The target is the ABC transporter Uup C-terminal domain-containing protein from unclassified Flavobacteriales, possibly just one domain of it.

Target sequence: MVLFIIHYQKEFKKIQHLEKENSKVKSDVKKLSFNEKYEFDNIEKELVDLENEKKKLEENLQKANVAINEIVQITKRLANVVEIIDNKELRWLELSEKQ

Starting nanobody (both chains numbered sequentially, with no antibody scheme): QVQLQESGGGLVQAGGSLRLSCAASGSEFDPDLMGWYRQAPGKEREFVATIWEQGRAFYADSVKGRFTISRDNAKNTVYLQMNSLKPEDTAVYYCAVILEPDDDDDDPIAYWGQGTQVTVSS

Here is the predicted structure of the unmutated complex.
């Protein structure tokens, strides 16, 4: 959560400097398209669902007597979920800069 | 055949640090997953930390921020740096090495070390 906000603040300052340099070009990349607005709204919901899945997987990993096969499957899914979260956070930031 | 040798355990005061090592020897192989588990007297064995070959690590909530797992793939060795130790960390710590089968229908193969005692006194 905090990393999300910190990254957003840094990217926002960068965009403000670029806007001063590219004021004549703003009309071409000004706002989210209809599809991009839909994507933006869904990414936030997807991130919440992914964070909940991550938390559940972490809880399952903490249980006593977890079988080795389960540890493999849980940690494999966790690695994938973390990657998906990272990619969606980057996409969320990209879309948030166009609002 | 794979032999696992843990080292680095011992007696330490609360707030102290220890570094565990586990070297895998024997057959030439690249383990997919290496990790640490622990078992305190009268309790079931519990997960502490795991690390995948690519370096992605996972931790039990009770050790996050205090313990750090790492691995040296060239030496097939996994490490556990344990900082800010507490009496509840007292346990036998076991190294585990896990090989995923090529076929998803087959079970993974796990090799366990003999364990190394960590005792944290107040």
């Amino acid at each position: 959560m905090v990393l999300f906000i910190i990254h957003y603040q840094k990217e926002f300052k960068k965009i403000q400097h670029l806007e001063k340099e590219n004021s004549k070009v703003k009309s071409d990349v000004k706002k989210l398209s209809f599809n991009e607005k839909y994507e933006f709204d869904n990414i936030e919901k997807e991130l919440v669902d992914l964070e909940n899945e991550k938390k559940k997987l972490e809880e399952n990993l903490q249980k006593a007597n977890v079988a080795i096969n389960e540890i493999v499957q849980i940690t494999k899914r966790l690695a994938n979920v973390v990657e998906i979260i990272d990619n969606k956070e980057l996409r969320w930031l990209e879309l948030s800069e166009k609002q | 055949q794979v032999q696992l040798q843990e080292s680095g355990g011992g007696l330490v005061q609360a707030g102290g640090s220890l570094r565990l090592s586990c070297a895998a020897s024997g057959s030439e192989f690249d383990p997919d997953l290496m990790g640490w588990y622990r078992q305190a007297p009268g309790k079931e064995r519990e997960f502490v930390a795991t690390i995948w070959e690519q370096g992605r690590a996972f931790y039990a909530d009770s050790v996050k921020g205090r313990f750090t797992i790492s691995r040296d793939n060239a030496k097939n060795t996994v490490y556990l740096q344990m900082n800010s130790l507490k009496p509840e960390d007292t346990a036998v710590y076991y190294c585990a090495v896990i090989l995923e089968p090529d076929d998803d229908d087959d079970d993974p193969i796990a090799y366990w070390g003999q364990g190394t005692q960590v005792t944290v006194s107040s």

None of these binders was made or assayed, so every structure and every effect on binding is a prediction.

The first step combined L33->K in CDR1 with F58->W in CDR2, and the calculation disfavored it. In the starting design, the binder's L33 had grazed target I71, V72 and T75, while its F58 lay against target T75, L78 and A79. The variant could not be placed reliably, so there were no new contacts to read. Lysine brought a charge to a mostly nonpolar surface and tryptophan needed more room than phenylalanine, and either could have been the problem.

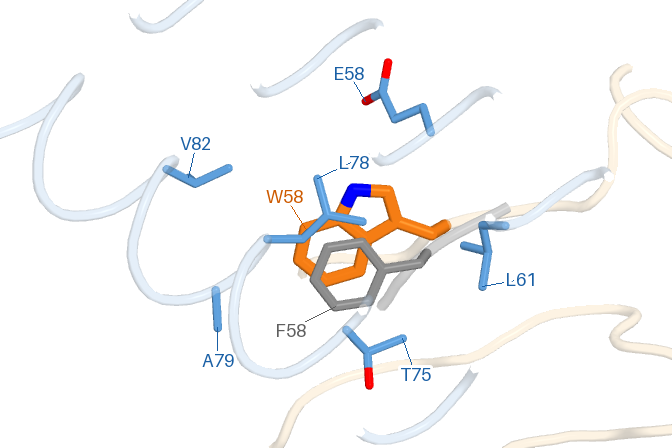
F58->W beside target L61, T75, L78 and A79, with the old side chain in gray, the new one in orange and target residues in blue. Each close-up shows one of several predicted models, with close polar atoms joined by dashes; the discussion ignores those that don't recur across predictions.

Next came P108->A and I109->T in CDR3, a pair favored by the calculation. The binder's P108 had rested against target I68, N69 and V72. A108 instead made a backbone hydrogen bond to N69, and the neighboring D107 gained a hydrogen bond to the same residue. Replacing proline frees a backbone NH and loosens the loop, which may have allowed this arrangement. Position 109 had no lasting contact before or after.

The framework contacts shifted too. Binder F47 and A60 settled against target Q62, while Y59 lost its backbone hydrogen bond to Q62, and Y37 and W112 lost touch with target I71 and I68, respectively. Neither mutation could be credited alone, and both were carried forward.

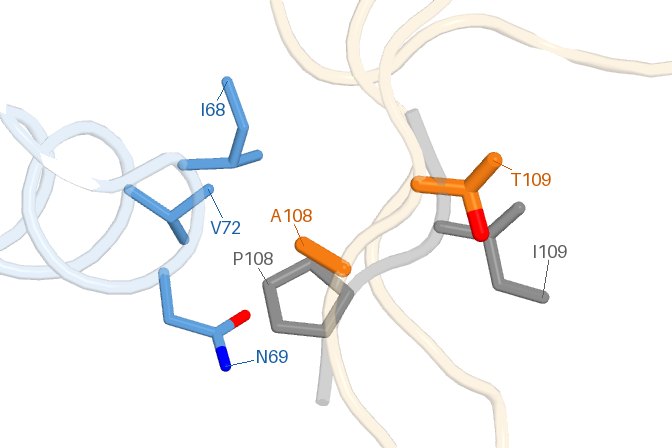
P108->A and I109->T, shown with target I68, N69 and V72.

D106->Y, also in CDR3, was disfavored relative to that new best design. Neither aspartate nor tyrosine held a steady contact with the target. Elsewhere, binder Y37 and W112 recovered their old contacts, and F47 and A60 came away from target Q62. That suggested an indirect effect on how the nanobody sat, though nothing at position 106 itself explained the result.

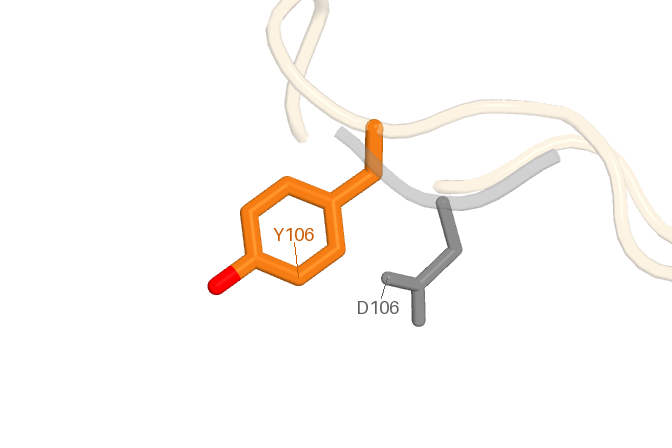
D106->Y, with no target residue near enough to be drawn.

The calculation strongly disfavored the following step, R56->L with F58->Y in CDR2. In the best design so far, R56 touched target A79 and formed a salt bridge with D86, and F58 sat against target L78 and A79. No dependable model of the complex emerged for the variant. Leucine could not have kept the salt bridge, and tyrosine added a hydroxyl that might have been hard to accommodate near those nonpolar side chains.

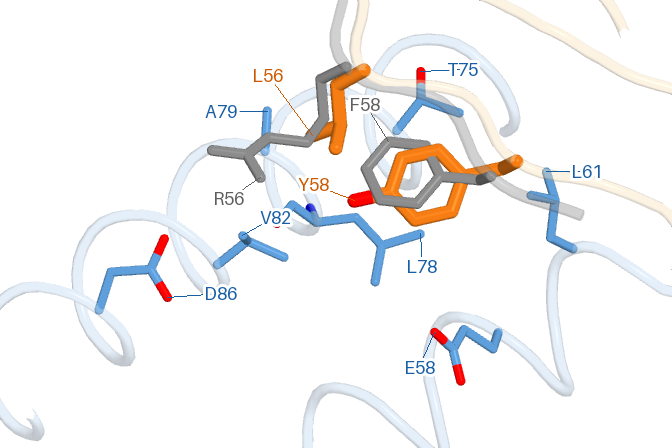
F58->Y and R56->L, with target residues including L78, A79, V82 and D86.

R56->L was then tried with Q54->S and D106->Y, and the calculation was essentially indifferent. L56 kept the contact with target A79 but gave up the salt bridge to D86, and binder I98 lost its contact with target I68. Positions 54 and 106 stayed clear of the target. The salt bridge thus seemed dispensable in this combination, which cast more suspicion on F58->Y in the previous step. The best design so far was unchanged.

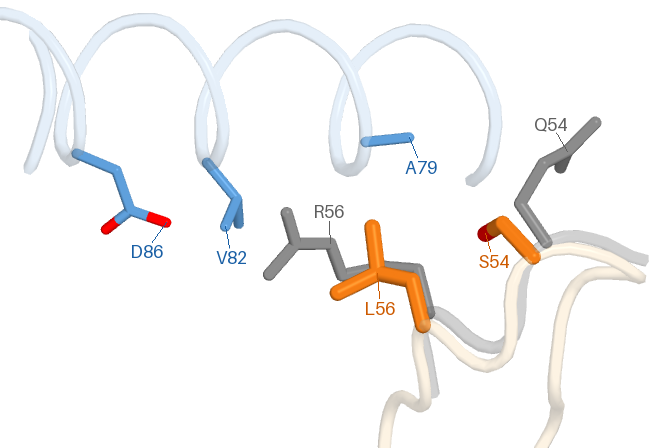
R56->L and Q54->S, shown with target A79, V82 and D86.

On its own, L33->Q was disfavored by the calculation. The binder's leucine had leaned on target T75, and glutamine hydrogen-bonded to that residue instead. Binder Y37 regained its contact with target I71, while I98 lost I68. A new hydrogen bond is not automatically a gain, because both partners must give up water to form it. Together with the earlier lysine variant, this suggested that position 33 was better left nonpolar.

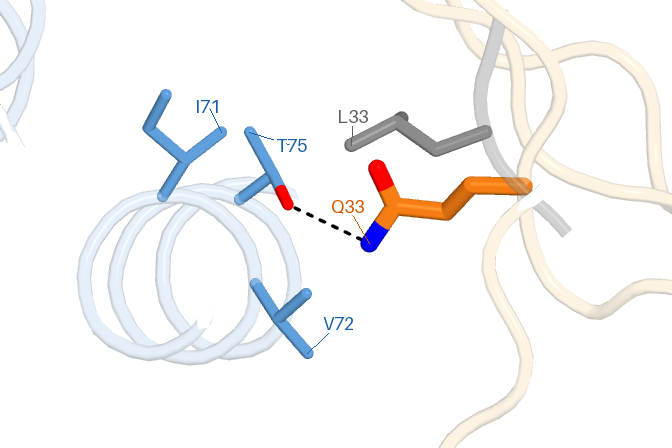
L33->Q next to target I71, V72 and T75.

The next step joined W52->I in CDR2 to D105->G and D106->Y in CDR3, and it came out favored. The binder's W52 had lain against target T75 and K76 and donated a hydrogen bond to the backbone of T75. The smaller I52 only brushed T75 and A79. However, binder L33 now reached target V72, and I98 reached target I71, so removing the bulky ring may have let nearby aliphatic side chains seat better.

Positions 105 and 106 made no steady contacts, although the mutations removed negative charge from a very acidic loop and the glycine probably added flexibility. D106->Y had been disfavored alone, so either its effect depended on context or its partners outweighed it. All three mutations entered the best design so far.

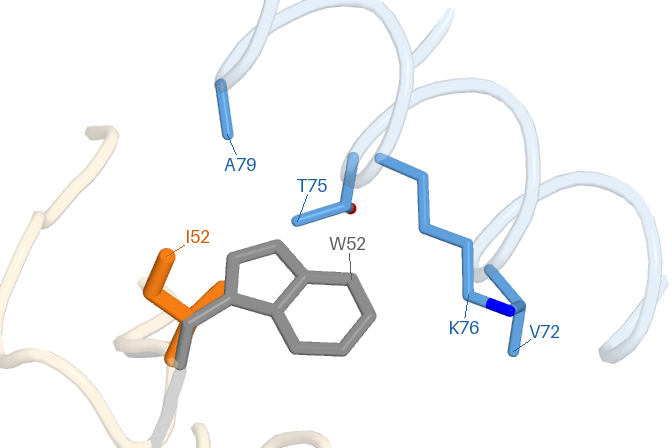
W52->I facing target V72, T75, K76 and A79.

I52->P together with I98->V was heavily disfavored, and the model no longer settled on a trustworthy binding mode. The binder's I52 had made only light contact, but proline could have distorted the CDR2 backbone. I98, in CDR3, had bridged target I68 and I71, and valine, one carbon shorter, may have fallen short of them. The two effects could not be separated.

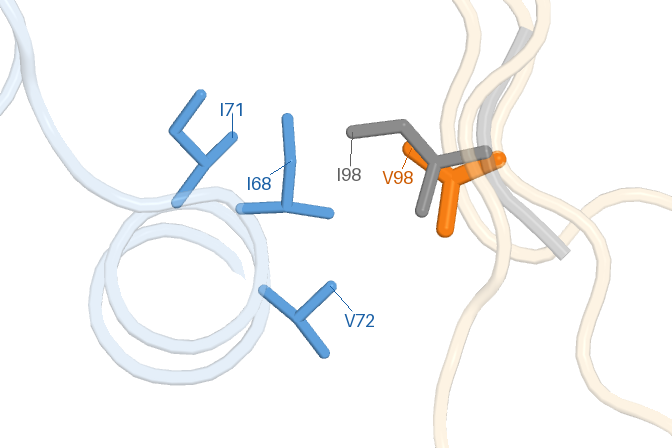
I98->V with target I68, I71 and V72, the variant overlaid on the earlier design's pose.

The single mutation F58->G was strongly disfavored by the calculation. The binder's phenylalanine had covered target T75, L78 and A79, and without it the docking became uncertain. Glycine removes the whole side chain and also makes the backbone more flexible. With nothing else changed, this was direct evidence that the predicted complex depended on position 58.

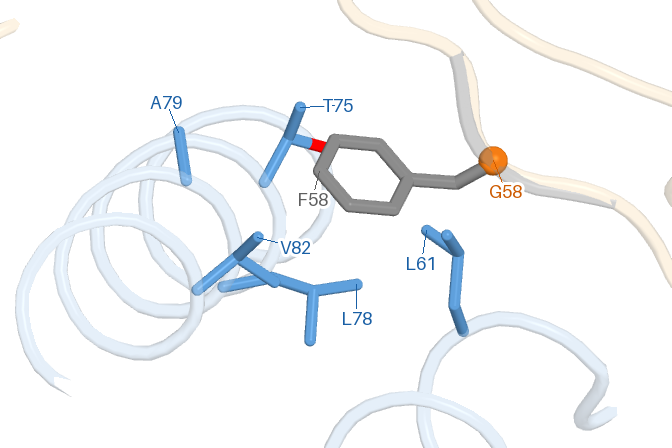
F58->G near target T75, L78 and A79, with the variant superposed on the earlier design's pose.

A step combining T50->I and F58->L in CDR2 with E100->R in CDR3 was also disfavored by a wide margin, leaving no credible placement. The binder's T50 had been in faint contact with target L61 and T75, and E100 had rested on target V72 while forming a salt bridge with K76. Arginine would have put a positive charge beside that lysine, and leucine at 58 lacked the broad, flat face of the ring. These were plausible costs, but the step did not show what any one mutation did.

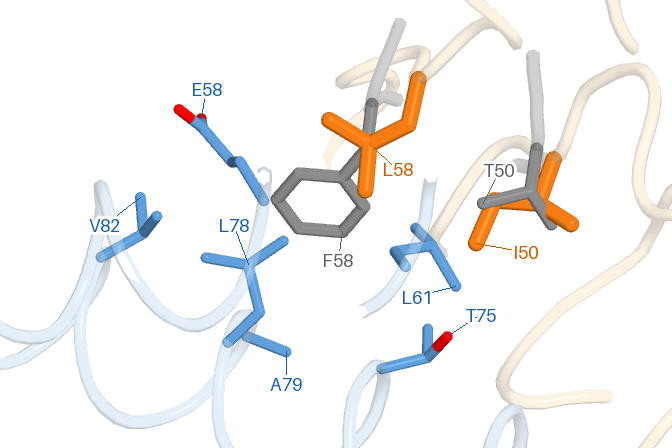
F58->L and T50->I, with target residues including L61, T75, L78 and A79.

R56->W, I98->V and E100->Y went in together, and the calculation came down hard against them. By this point the binder's R56 lay along target A79 and V82 as well as pairing with D86. The mutations removed the charges needed for the salt bridges to target D86 and K76, and shortened the side chain that met target I68 and I71. The resulting complex was too uncertain to interpret, but the added aromatic rings evidently did not make up for what was lost.

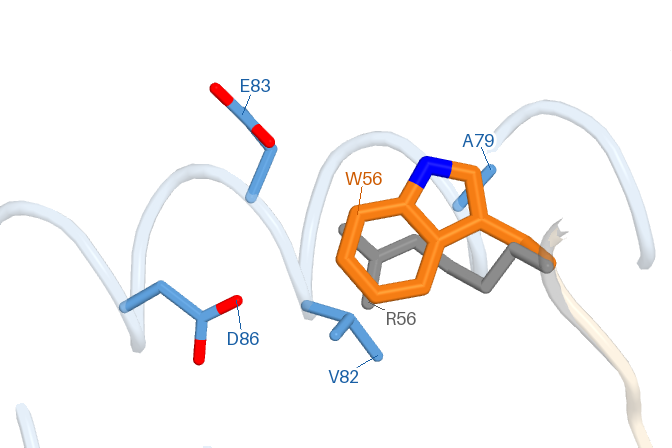
R56->W with target A79, V82, E83 and D86, the variant laid over the earlier design's pose.

The combination of L33->M, I52->S and F58->Y was sharply disfavored. It altered binder residues that all bordered target T75, with L33 also touching V72 and F58 also covering L78 and A79. Again no reliable arrangement was found. The flexible methionine or the small, polar serine may have contributed, but tyrosine at 58 had now appeared in both this variant and an earlier one that lost its predicted binding mode.

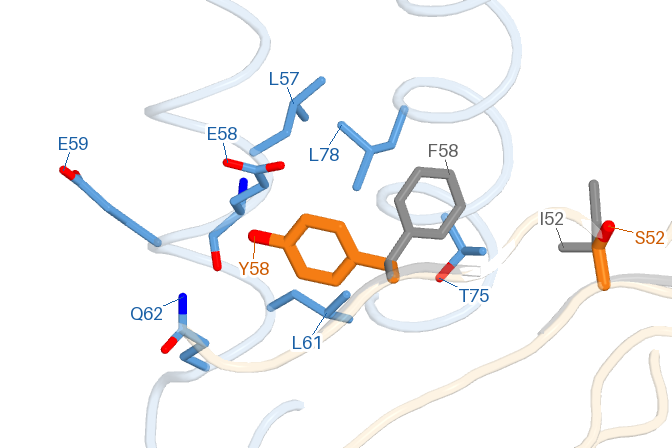
F58->Y and I52->S, overlaid on the earlier design's pose, with target residues including E58, L61, T75 and L78.

Tested alone, F58->Q was strongly disfavored. The binder's ring contacts with target T75, L78 and A79 gave way to a complex that could not be modelled with any certainty. Glutamine has reasonable length, but it is flexible and ends in a polar amide, probably a poor match for a patch made largely of methyl groups.

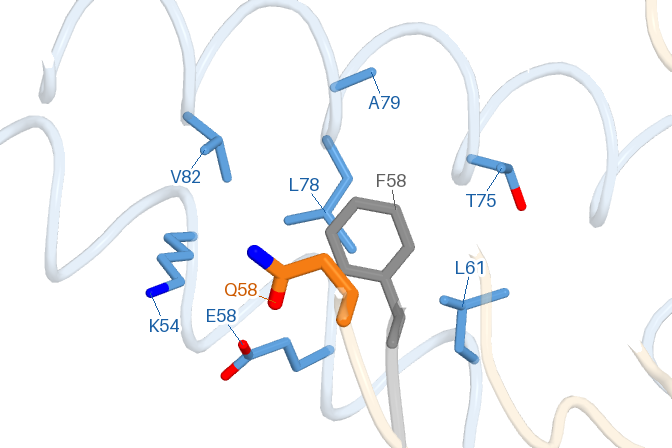
F58->Q among target residues including L61, T75, L78 and A79.

F58->I fared similarly, with the calculation disfavoring it by a large margin. This time contacts could be read. The binder's I58 kept target L78 and touched the target's E58, but lost T75 and A79, while binder I52 moved closer against A79. Hydrophobicity alone therefore seemed insufficient, and the branched side chain apparently could not span the helix surface as the flat phenyl ring did.

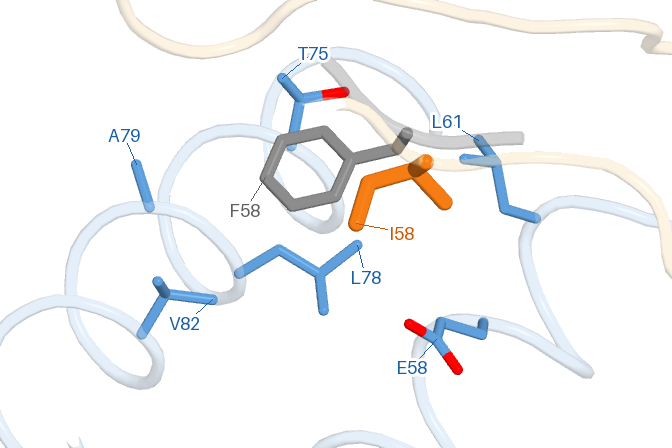
F58->I with target E58, L61, T75, L78, A79 and V82.

Pairing R56->I with F58->L gave another strongly disfavored design, whose position on the target remained unresolved. The original binder residues had together covered target T75, L78, A79 and V82 and made the salt bridge to D86. An aliphatic residue at 56 had been tolerated in an earlier combination, so the missing ring at 58 was the likelier cause, though this step did not isolate it.

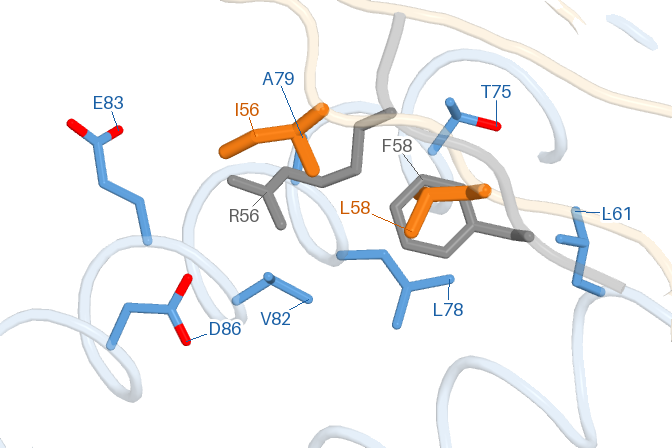
F58->L and R56->I, with target residues including T75, L78, A79, V82 and D86.

T50->I by itself was favored by the calculation and was carried forward. The binder's threonine had skimmed target L61 and T75, and isoleucine kept those light contacts while extending to I71. Both side chains are beta-branched, so the swap probably preserved the strand while replacing a hydroxyl with nonpolar bulk facing a hydrophobic surface. It also suggested that F58->L, E100->R or both had sunk the earlier step containing T50->I.

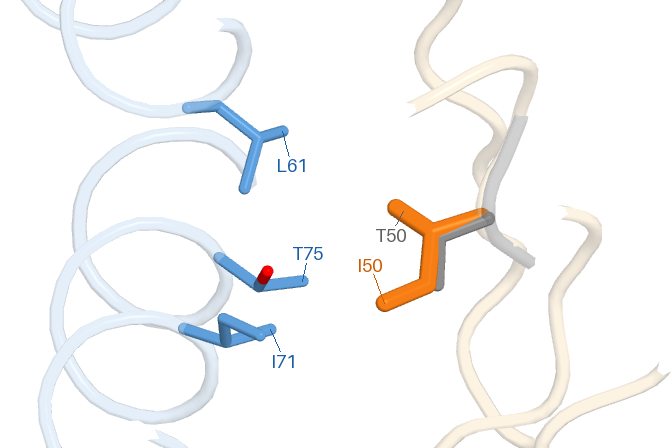
T50->I facing target L61, I71 and T75.

Made on that design, F58->L with E100->Q was strongly disfavored and yielded no convincing complex. Glutamine kept roughly the shape of the binder's glutamate, which had touched target V72, but not the charge that paired with K76. Leucine again replaced the ring over target T75, L78 and A79. Since every variant lacking F58 had been disfavored, the cost of neutralizing E100 remained unclear.

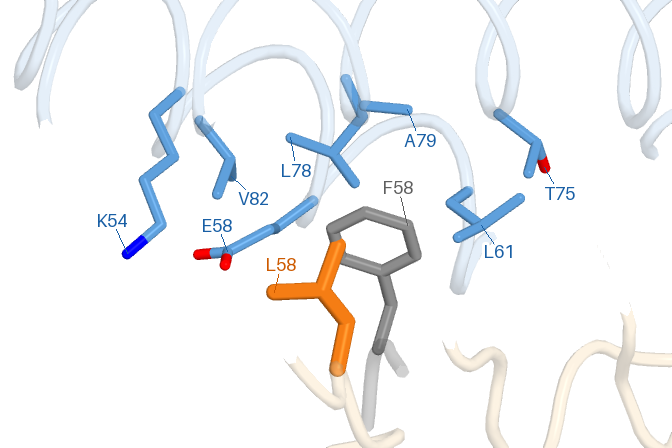
F58->L with target residues including L61, T75, L78 and A79.

The best design overall was the one reached with T50->I, and it also carried W52->I, D105->G, D106->Y, P108->A and I109->T. The calculation favored it greatly over the starting nanobody and modelled its interface with confidence.

Final sequence: QVQLQESGGGLVQAGGSLRLSCAASGSEFDPDLMGWYRQAPGKEREFVAIIIEQGRAFYADSVKGRFTISRDNAKNTVYLQMNSLKPEDTAVYYCAVILEPDDDGYDATAYWGQGTQVTVSS

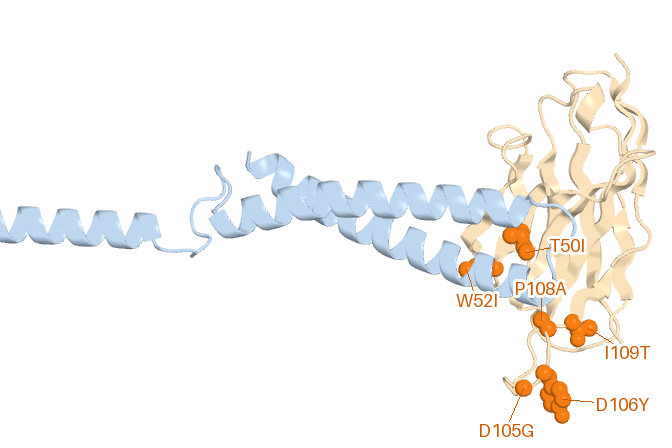
The whole final complex, with the target in pale blue, the binder in pale orange and the side chains that differ from the start as orange spheres.

For this target, the predictions favored a close nonpolar fit along the helical surface from I68 to V82. The clearest preference was for phenylalanine at binder position 58, over target T75, L78 and A79. Around it they favored medium-sized aliphatic binder residues: L33 against V72 and T75, I50 near L61, I71 and T75, and I98 against I68 and I71, with A110 also touching I68. I52 and A108 belonged to favored combinations but were never tested alone.

Polar contacts bordered that core. Binder D107 and the backbone of A108 hydrogen-bonded to target N69, and E100 and R56 paired with target K76 and D86, respectively, although the R56 salt bridge looked negotiable. The unchanged framework also contributed, with binder F47 against target L61 and Q62, A60 and the D61 backbone meeting Q62, and K64 pairing with target E58.

Above all, the predictions argued against replacing the binder's F58, and also against a polar side chain at 33. More tentatively, since these mutations came only in combinations, they argued against shortening I98, removing the negative charge of E100, or putting proline or serine at 52.